Biochemist: The surface our minibinder covers on this Xanthomonadaceae DUF2384 domain-containing protein spans helices and loops, mixing hydrophobic patches with arginines and glutamates.

The target is: MFPQITTFACRRCAAAQRRALASQWLVATEVSARLGAQPCGDGHGASELRREGKLLGVYVKHPYPSYRFPTWQFSVDGKTAEHLAEILTVLRSSGSFQREPEALRRTSGWGEVEWFMSPHALLSGATPAAVLTDDPASVPRAAQIEFKLNDR

The starting binder is: SLKLKIELVQAFSKIIREIMRERVAEARAARAAAGEDGDSDDGEIEIEDLLSPDYQSLRTQASQLIARLAQ

How do they meet?

Structural biologist: Every structure here is computed, and every verdict on binding is a prediction from the modeled interface, not a measurement. The binder's first helix lies against target L122, I145, E146 and F97. Its second meets target R11, R18, R99 and R106, then E114, W115 and A121. This design starts as the current lead.

Biochemist: Gain, loss or no change from R to D at position 28 and D to Q at position 54?

Structural biologist: A large predicted loss. Binder R28 only grazes target R99, while D54 forms a salt bridge with target R11. Neither replacement keeps a steady contact, and the binder shifts, losing its bridge to target R106 too. Either substitution could be responsible.

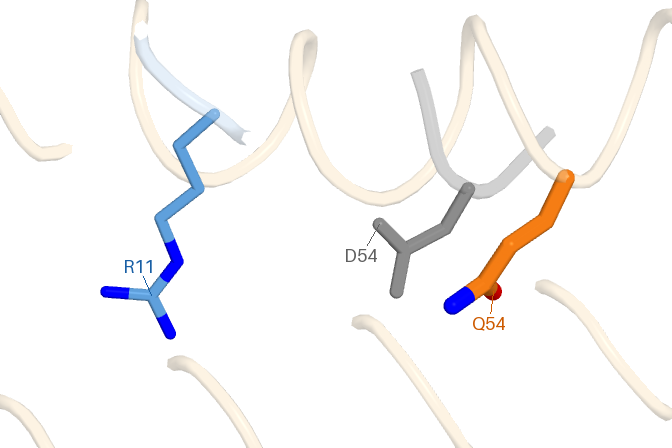
D to Q at position 54 near target R11, with the old side chain gray, the new one orange and target residues blue. In every panel, a dashed line is a polar contact in that particular model; only those that persist from model to model count as bonds in the text.

Biochemist: Could Y to F at position 55 and I to A at position 66 boost affinity?

Structural biologist: No, they are predicted to reduce it. Binder Y55, in the second helix, rests against target S96, F97, G111 and E114, whereas phenylalanine finds no steady partner, suggesting the hydroxyl helps seat the ring. The short alanine also scarcely reaches target A121, which isoleucine covers.

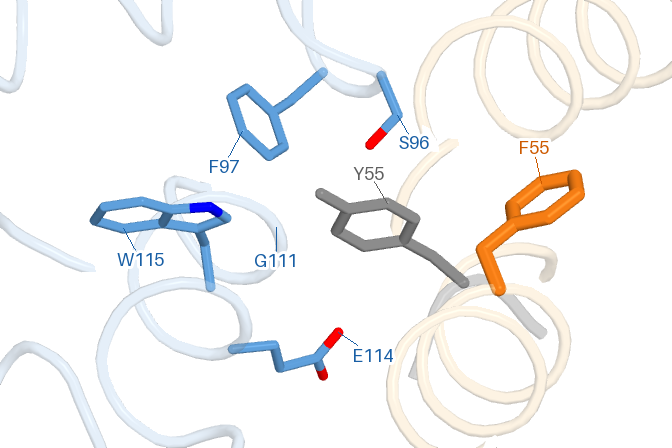
Y to F at position 55, with target S96, F97, G111 and E114.

Biochemist: Would V to N at position 9, Q to E at position 10 and M to H at position 20 make binding worse or better?

Structural biologist: Much worse, by prediction, with no reliable placement of the binder. In the current lead, V9 touches target L122 and E146, Q10 hydrogen-bonds to the target's I145 backbone, and M20 meets target F97. Making this helix face more polar may spoil its packing.

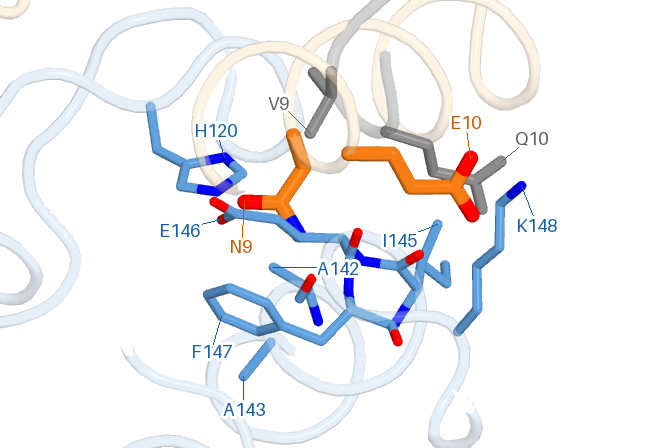
V to N at position 9 and Q to E at position 10, overlaid on the earlier pose near target I145, E146 and K148.

Biochemist: Is the variant with L to F at position 51 and R to Y at position 59 a weaker or stronger partner?

Structural biologist: Far weaker in the prediction, and its pose is uncertain. Binder R59 normally lies against target W115 and pairs with target E146, a salt bridge tyrosine cannot make. Phenylalanine might also crowd target F97, where binder L51 fits.

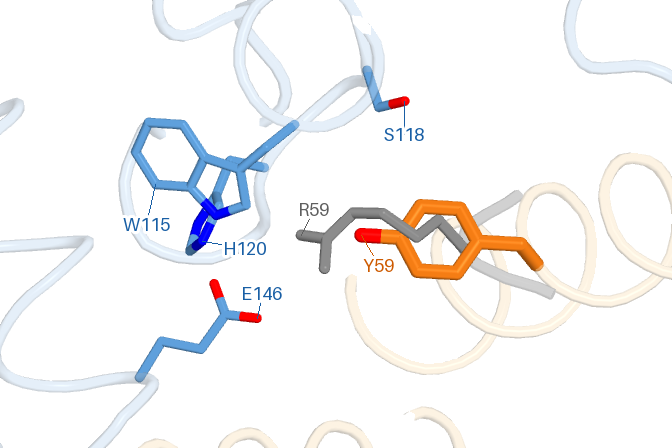
R to Y at position 59, overlaid on the earlier pose near target W115 and E146.

Biochemist: What would you expect from S to K at position 13, R to T at position 17 and M to E at position 20?

Structural biologist: Expect much weaker binding, with no dependable pose. Binder S13 hydrogen-bonds to target E146, where lysine may be too long. R17 makes only glancing contacts, but replacing M20 would put a charge beside the target's F97 ring.

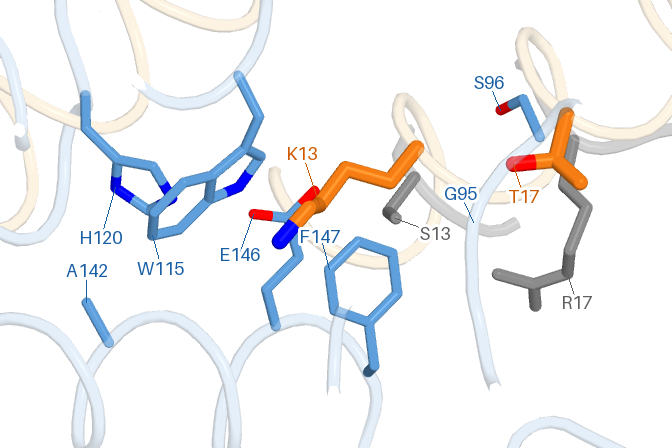
S to K at position 13 and R to T at position 17, overlaid on the earlier pose near target S96, E146 and F147.

Biochemist: Is binding diminished by Q to W at position 10, L to M at position 51 and D to Q at position 54?

Structural biologist: No, predicted binding is about level, so the current lead stays. Tryptophan trades the hydrogen bond to target I145 for packing against target L149, and methionine still meets target F97. The bridge to target R11 goes, so it seems dispensable here, perhaps because the shifted binder gains hydrogen bonds to target E114 and T7.

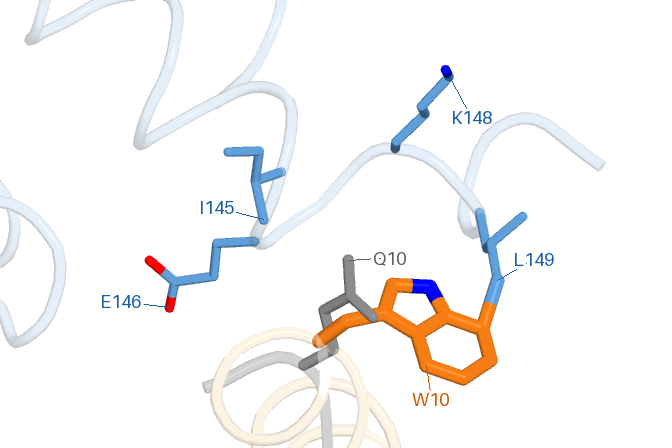
Q to W at position 10, with target I145, E146, K148 and L149.

Biochemist: Gain, loss or no change from Q to Y at position 10, R to Y at position 17 and I to Q at position 45?

Structural biologist: A predicted loss. Both tyrosines merely brush the target, and position 10 gives up its hydrogen bond. Binder I45 contacts target Y59, R106 and S108, while the more polar glutamine keeps only S108. Thinner packing is a plausible cause.

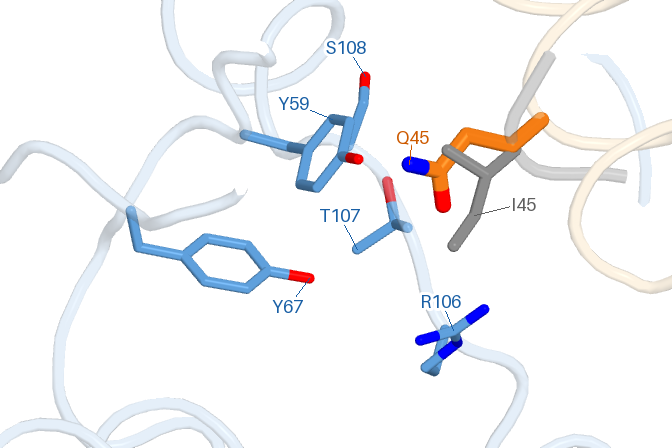
I to Q at position 45, with target Y59, R106 and S108.

Biochemist: Could Q to E at position 10 and S to K at position 57 boost affinity?

Structural biologist: No, binding is predicted to stay level, and neither is kept. Glutamate loses the backbone hydrogen bond but lies against target I145 and L149 in a shifted pose. Lysine only skims target T7, where serine has no steady partner. Position 10 looks fairly tolerant.

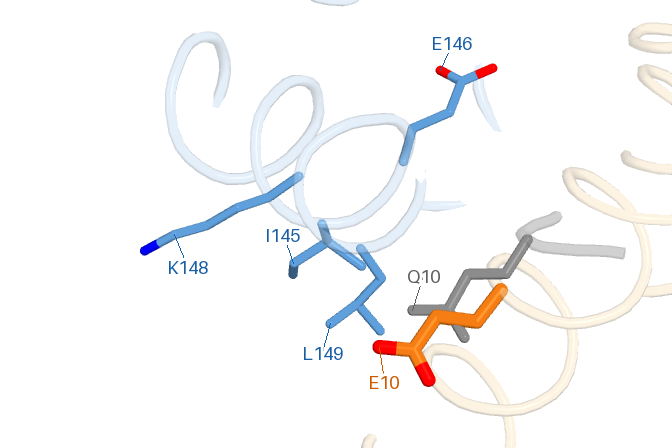
Q to E at position 10, with target I145, E146, K148 and L149.

Biochemist: Would E to I at position 48, L to D at position 50 and T to V at position 60 make binding worse or better?

Structural biologist: Better, the prediction says, and this variant becomes the current lead. Isoleucine gives up a salt bridge to target R99 and hydrogen bonds to target S108, settling against the target's F97 and Q98 as the pose shifts. Binder D50 makes a backbone hydrogen bond to target R11, which leucine hardly reaches. Valine meets target T7, where threonine has no steady contact. Nonpolar packing may outweigh the lost polar bonds, but the three substitutions share the credit.

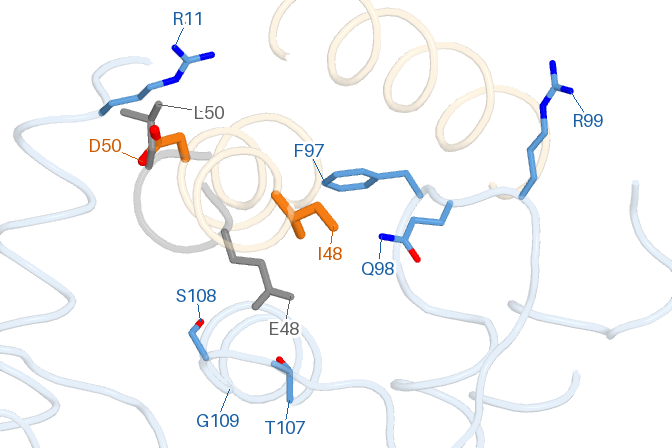
E to I at position 48 and L to D at position 50, with target R11, F97, Q98, R99 and S108.

Biochemist: From that lead, do R to L at position 23, D to E at position 54 and V to T at position 60 give a weaker or stronger partner?

Structural biologist: Far weaker, as modeled. Position 23 has no steady contact either way. Glutamate keeps the charge yet loses the bridge to target R11, perhaps through its extra length, and threonine loses valine's packing against target T7.

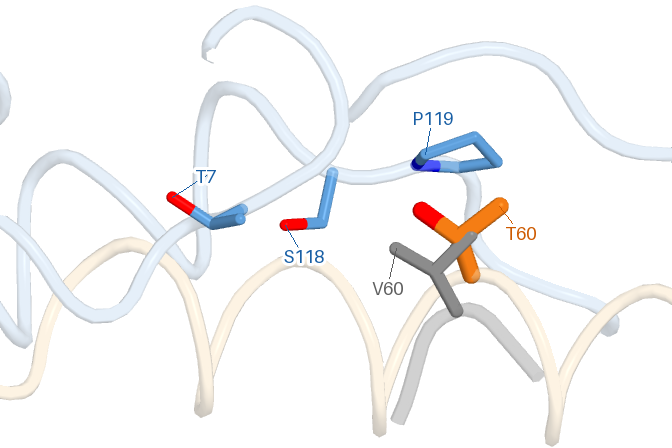
V to T at position 60, with target T7, S118 and P119.

Biochemist: What would you expect from Y to K at position 55 and Q to T at position 56?

Structural biologist: Expect much weaker binding, without a trustworthy pose. In the current lead, Y55 hydrogen-bonds to the target's G95 backbone and leans on target F97, while Q56 rests against target E114. A flexible, charged lysine probably replaces that ring poorly, though this variant doesn't separate the two substitutions.

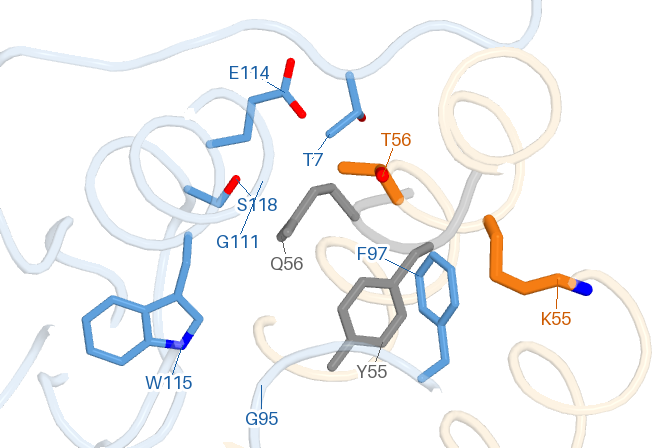
Y to K at position 55 and Q to T at position 56, overlaid on the earlier pose near target G95, F97 and E114.

Biochemist: Is binding diminished by R to K at position 21, D to A at position 50 and R to L at position 59?

Structural biologist: Yes, predicted binding falls. Lysine loses arginine's packing against target F97 and R99, and alanine loses the hydrogen bond to target R11. Leucine meets target S118 instead of W115 and E146, and has no charge to pair with that glutamate.

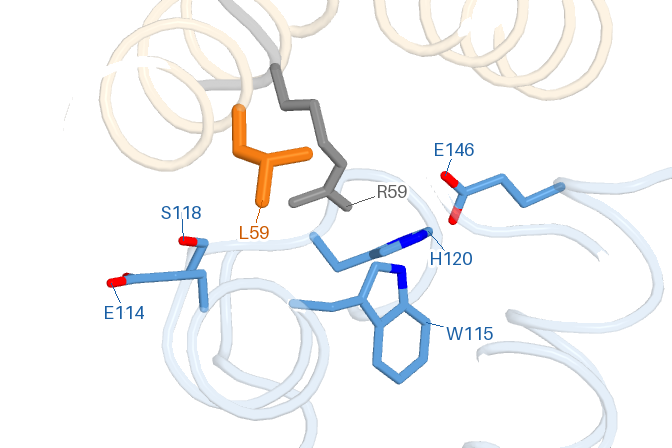
R to L at position 59, with target W115, S118 and E146.

Biochemist: Gain, loss or no change from K to R at position 5, E to Q at position 44 and I to T at position 66?

Structural biologist: A large predicted loss, which the local contacts don't explain. Positions 5 and 66 still touch target L122 and A121, respectively, and position 44 stays marginal. Elsewhere, binder R21 loses contact with target F97.

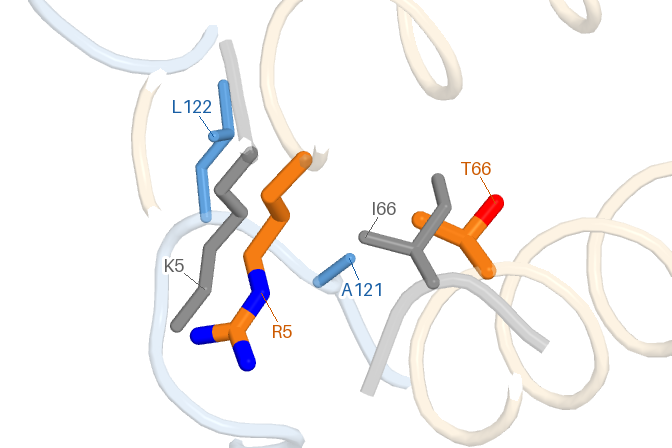
K to R at position 5 and I to T at position 66, with target A121 and L122.

Biochemist: Could I to V at position 45 and Y to Q at position 55 boost affinity?

Structural biologist: No, they are predicted to reduce it sharply. The shorter valine no longer holds target R106, glutamine keeps neither of tyrosine's contacts with target G95 and F97, and the binder shifts. Tyrosine again seems hard to replace, although it never changes alone.

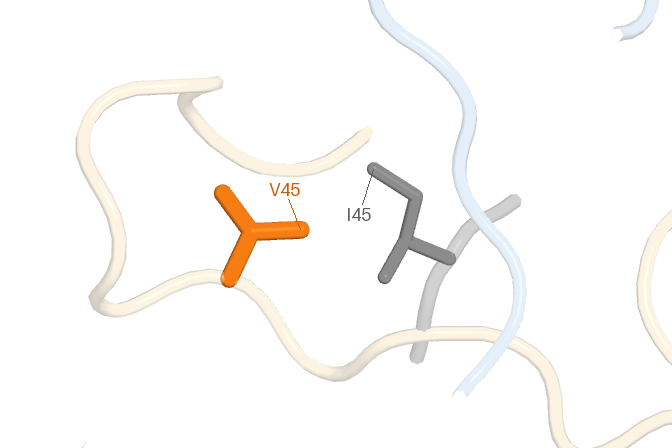
I to V at position 45, with the earlier binder overlaid on the new pose and no target residue close enough to draw.

Biochemist: Would I to S at position 48 and Q to S at position 56 make binding worse or better?

Structural biologist: Much worse, by prediction. Binder S56 hydrogen-bonds to target E114, where glutamine only packs, but S48 retains little of isoleucine's contact with target F97 and Q98. That lost packing may dominate, and binder E44 also comes near the like-charged target E100.

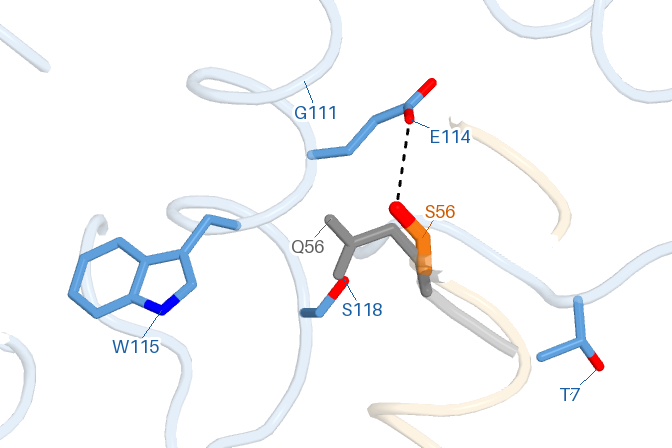
Q to S at position 56, with target E114, W115 and S118.

Biochemist: Is the variant with V to I at position 9 and S to W at position 52 a weaker or stronger partner?

Structural biologist: Far weaker, the modeling suggests. Isoleucine adds target A121 to valine's contacts. Tryptophan spreads over target A14, R18, W110 and E114, but forfeits serine's hydrogen bond to E114. The pose shifts, so the added bulk may be displacing the binder.

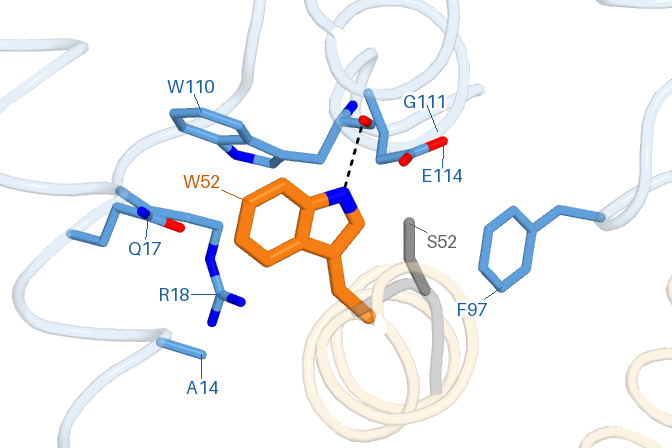
S to W at position 52, with target A14, R18, W110 and E114.

Biochemist: What would you expect from V to T at position 9 and Q to T at position 56?

Structural biologist: Expect stronger binding, and both carry forward. Binder T9, shaped much like valine, still fits against target L122 and E146. T56 keeps the packing against target E114 and adds a hydrogen bond to it, while binder S63 gains one to the target's P119 backbone. Threonine's hydroxyl and methyl may together suit position 56, though neither substitution is isolated. Its presence here also points to lysine at 55 as the trouble in their earlier pairing.

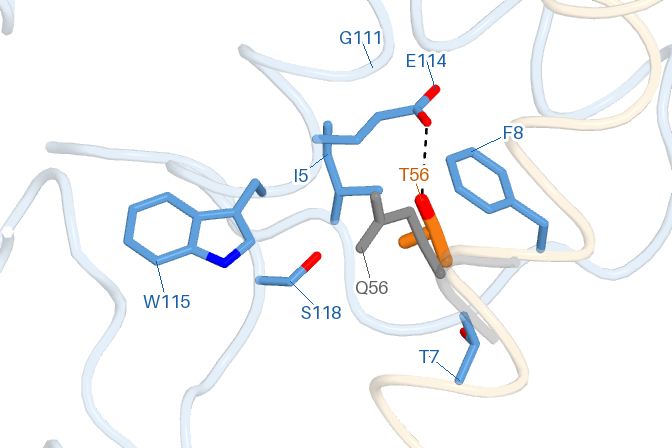
Q to T at position 56, with target G111, E114, W115 and S118.

Biochemist: Which design is best overall?

Structural biologist: That one, with T9, I48, D50, T56 and V60 as its changes. It is predicted to bind far better than the start, and its interface is modeled with confidence.

Its sequence is: SLKLKIELTQAFSKIIREIMRERVAEARAARAAAGEDGDSDDGEIEIIDDLSPDYTSLRVQASQLIARLAQ

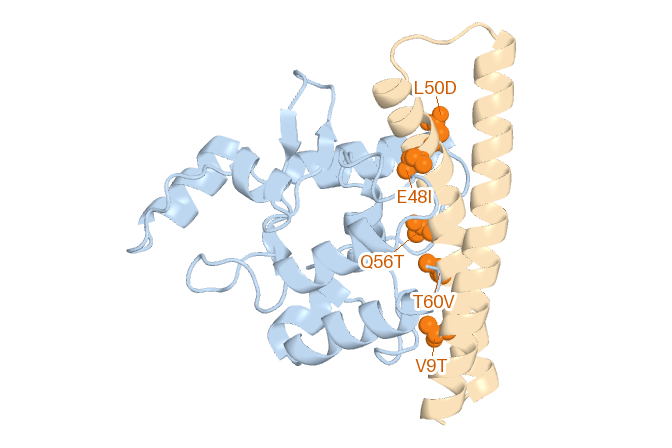
The final complex, with the target pale blue, the binder pale orange and side chains that differ from the start as orange spheres.

Biochemist: So what does this target want from a binder?

Structural biologist: The predictions favor hydrophobic cover for the target's F97 and Q98 loop, supplied by binder M20, V24, I48, L51 and Y55, with that tyrosine also bonding to the target's G95 backbone. They favor small hydroxyl side chains at positions 52 and 56 facing target E114, and arginine at 59 against target W115 and E146. Aspartates at 50 and 54 engage target R11, isoleucine at 45 meets target R106, and valine at 60 meets target P119. On the first helix, compact residues suit positions 9 and 13, while 10 accepts more variety.

Since the substitutions come in groups, the cautions are inferences. The predictions disfavor replacing binder Y55 or R59, shrinking I48 to serine, putting polar residues at 20, or forcing a bulky ring into 52.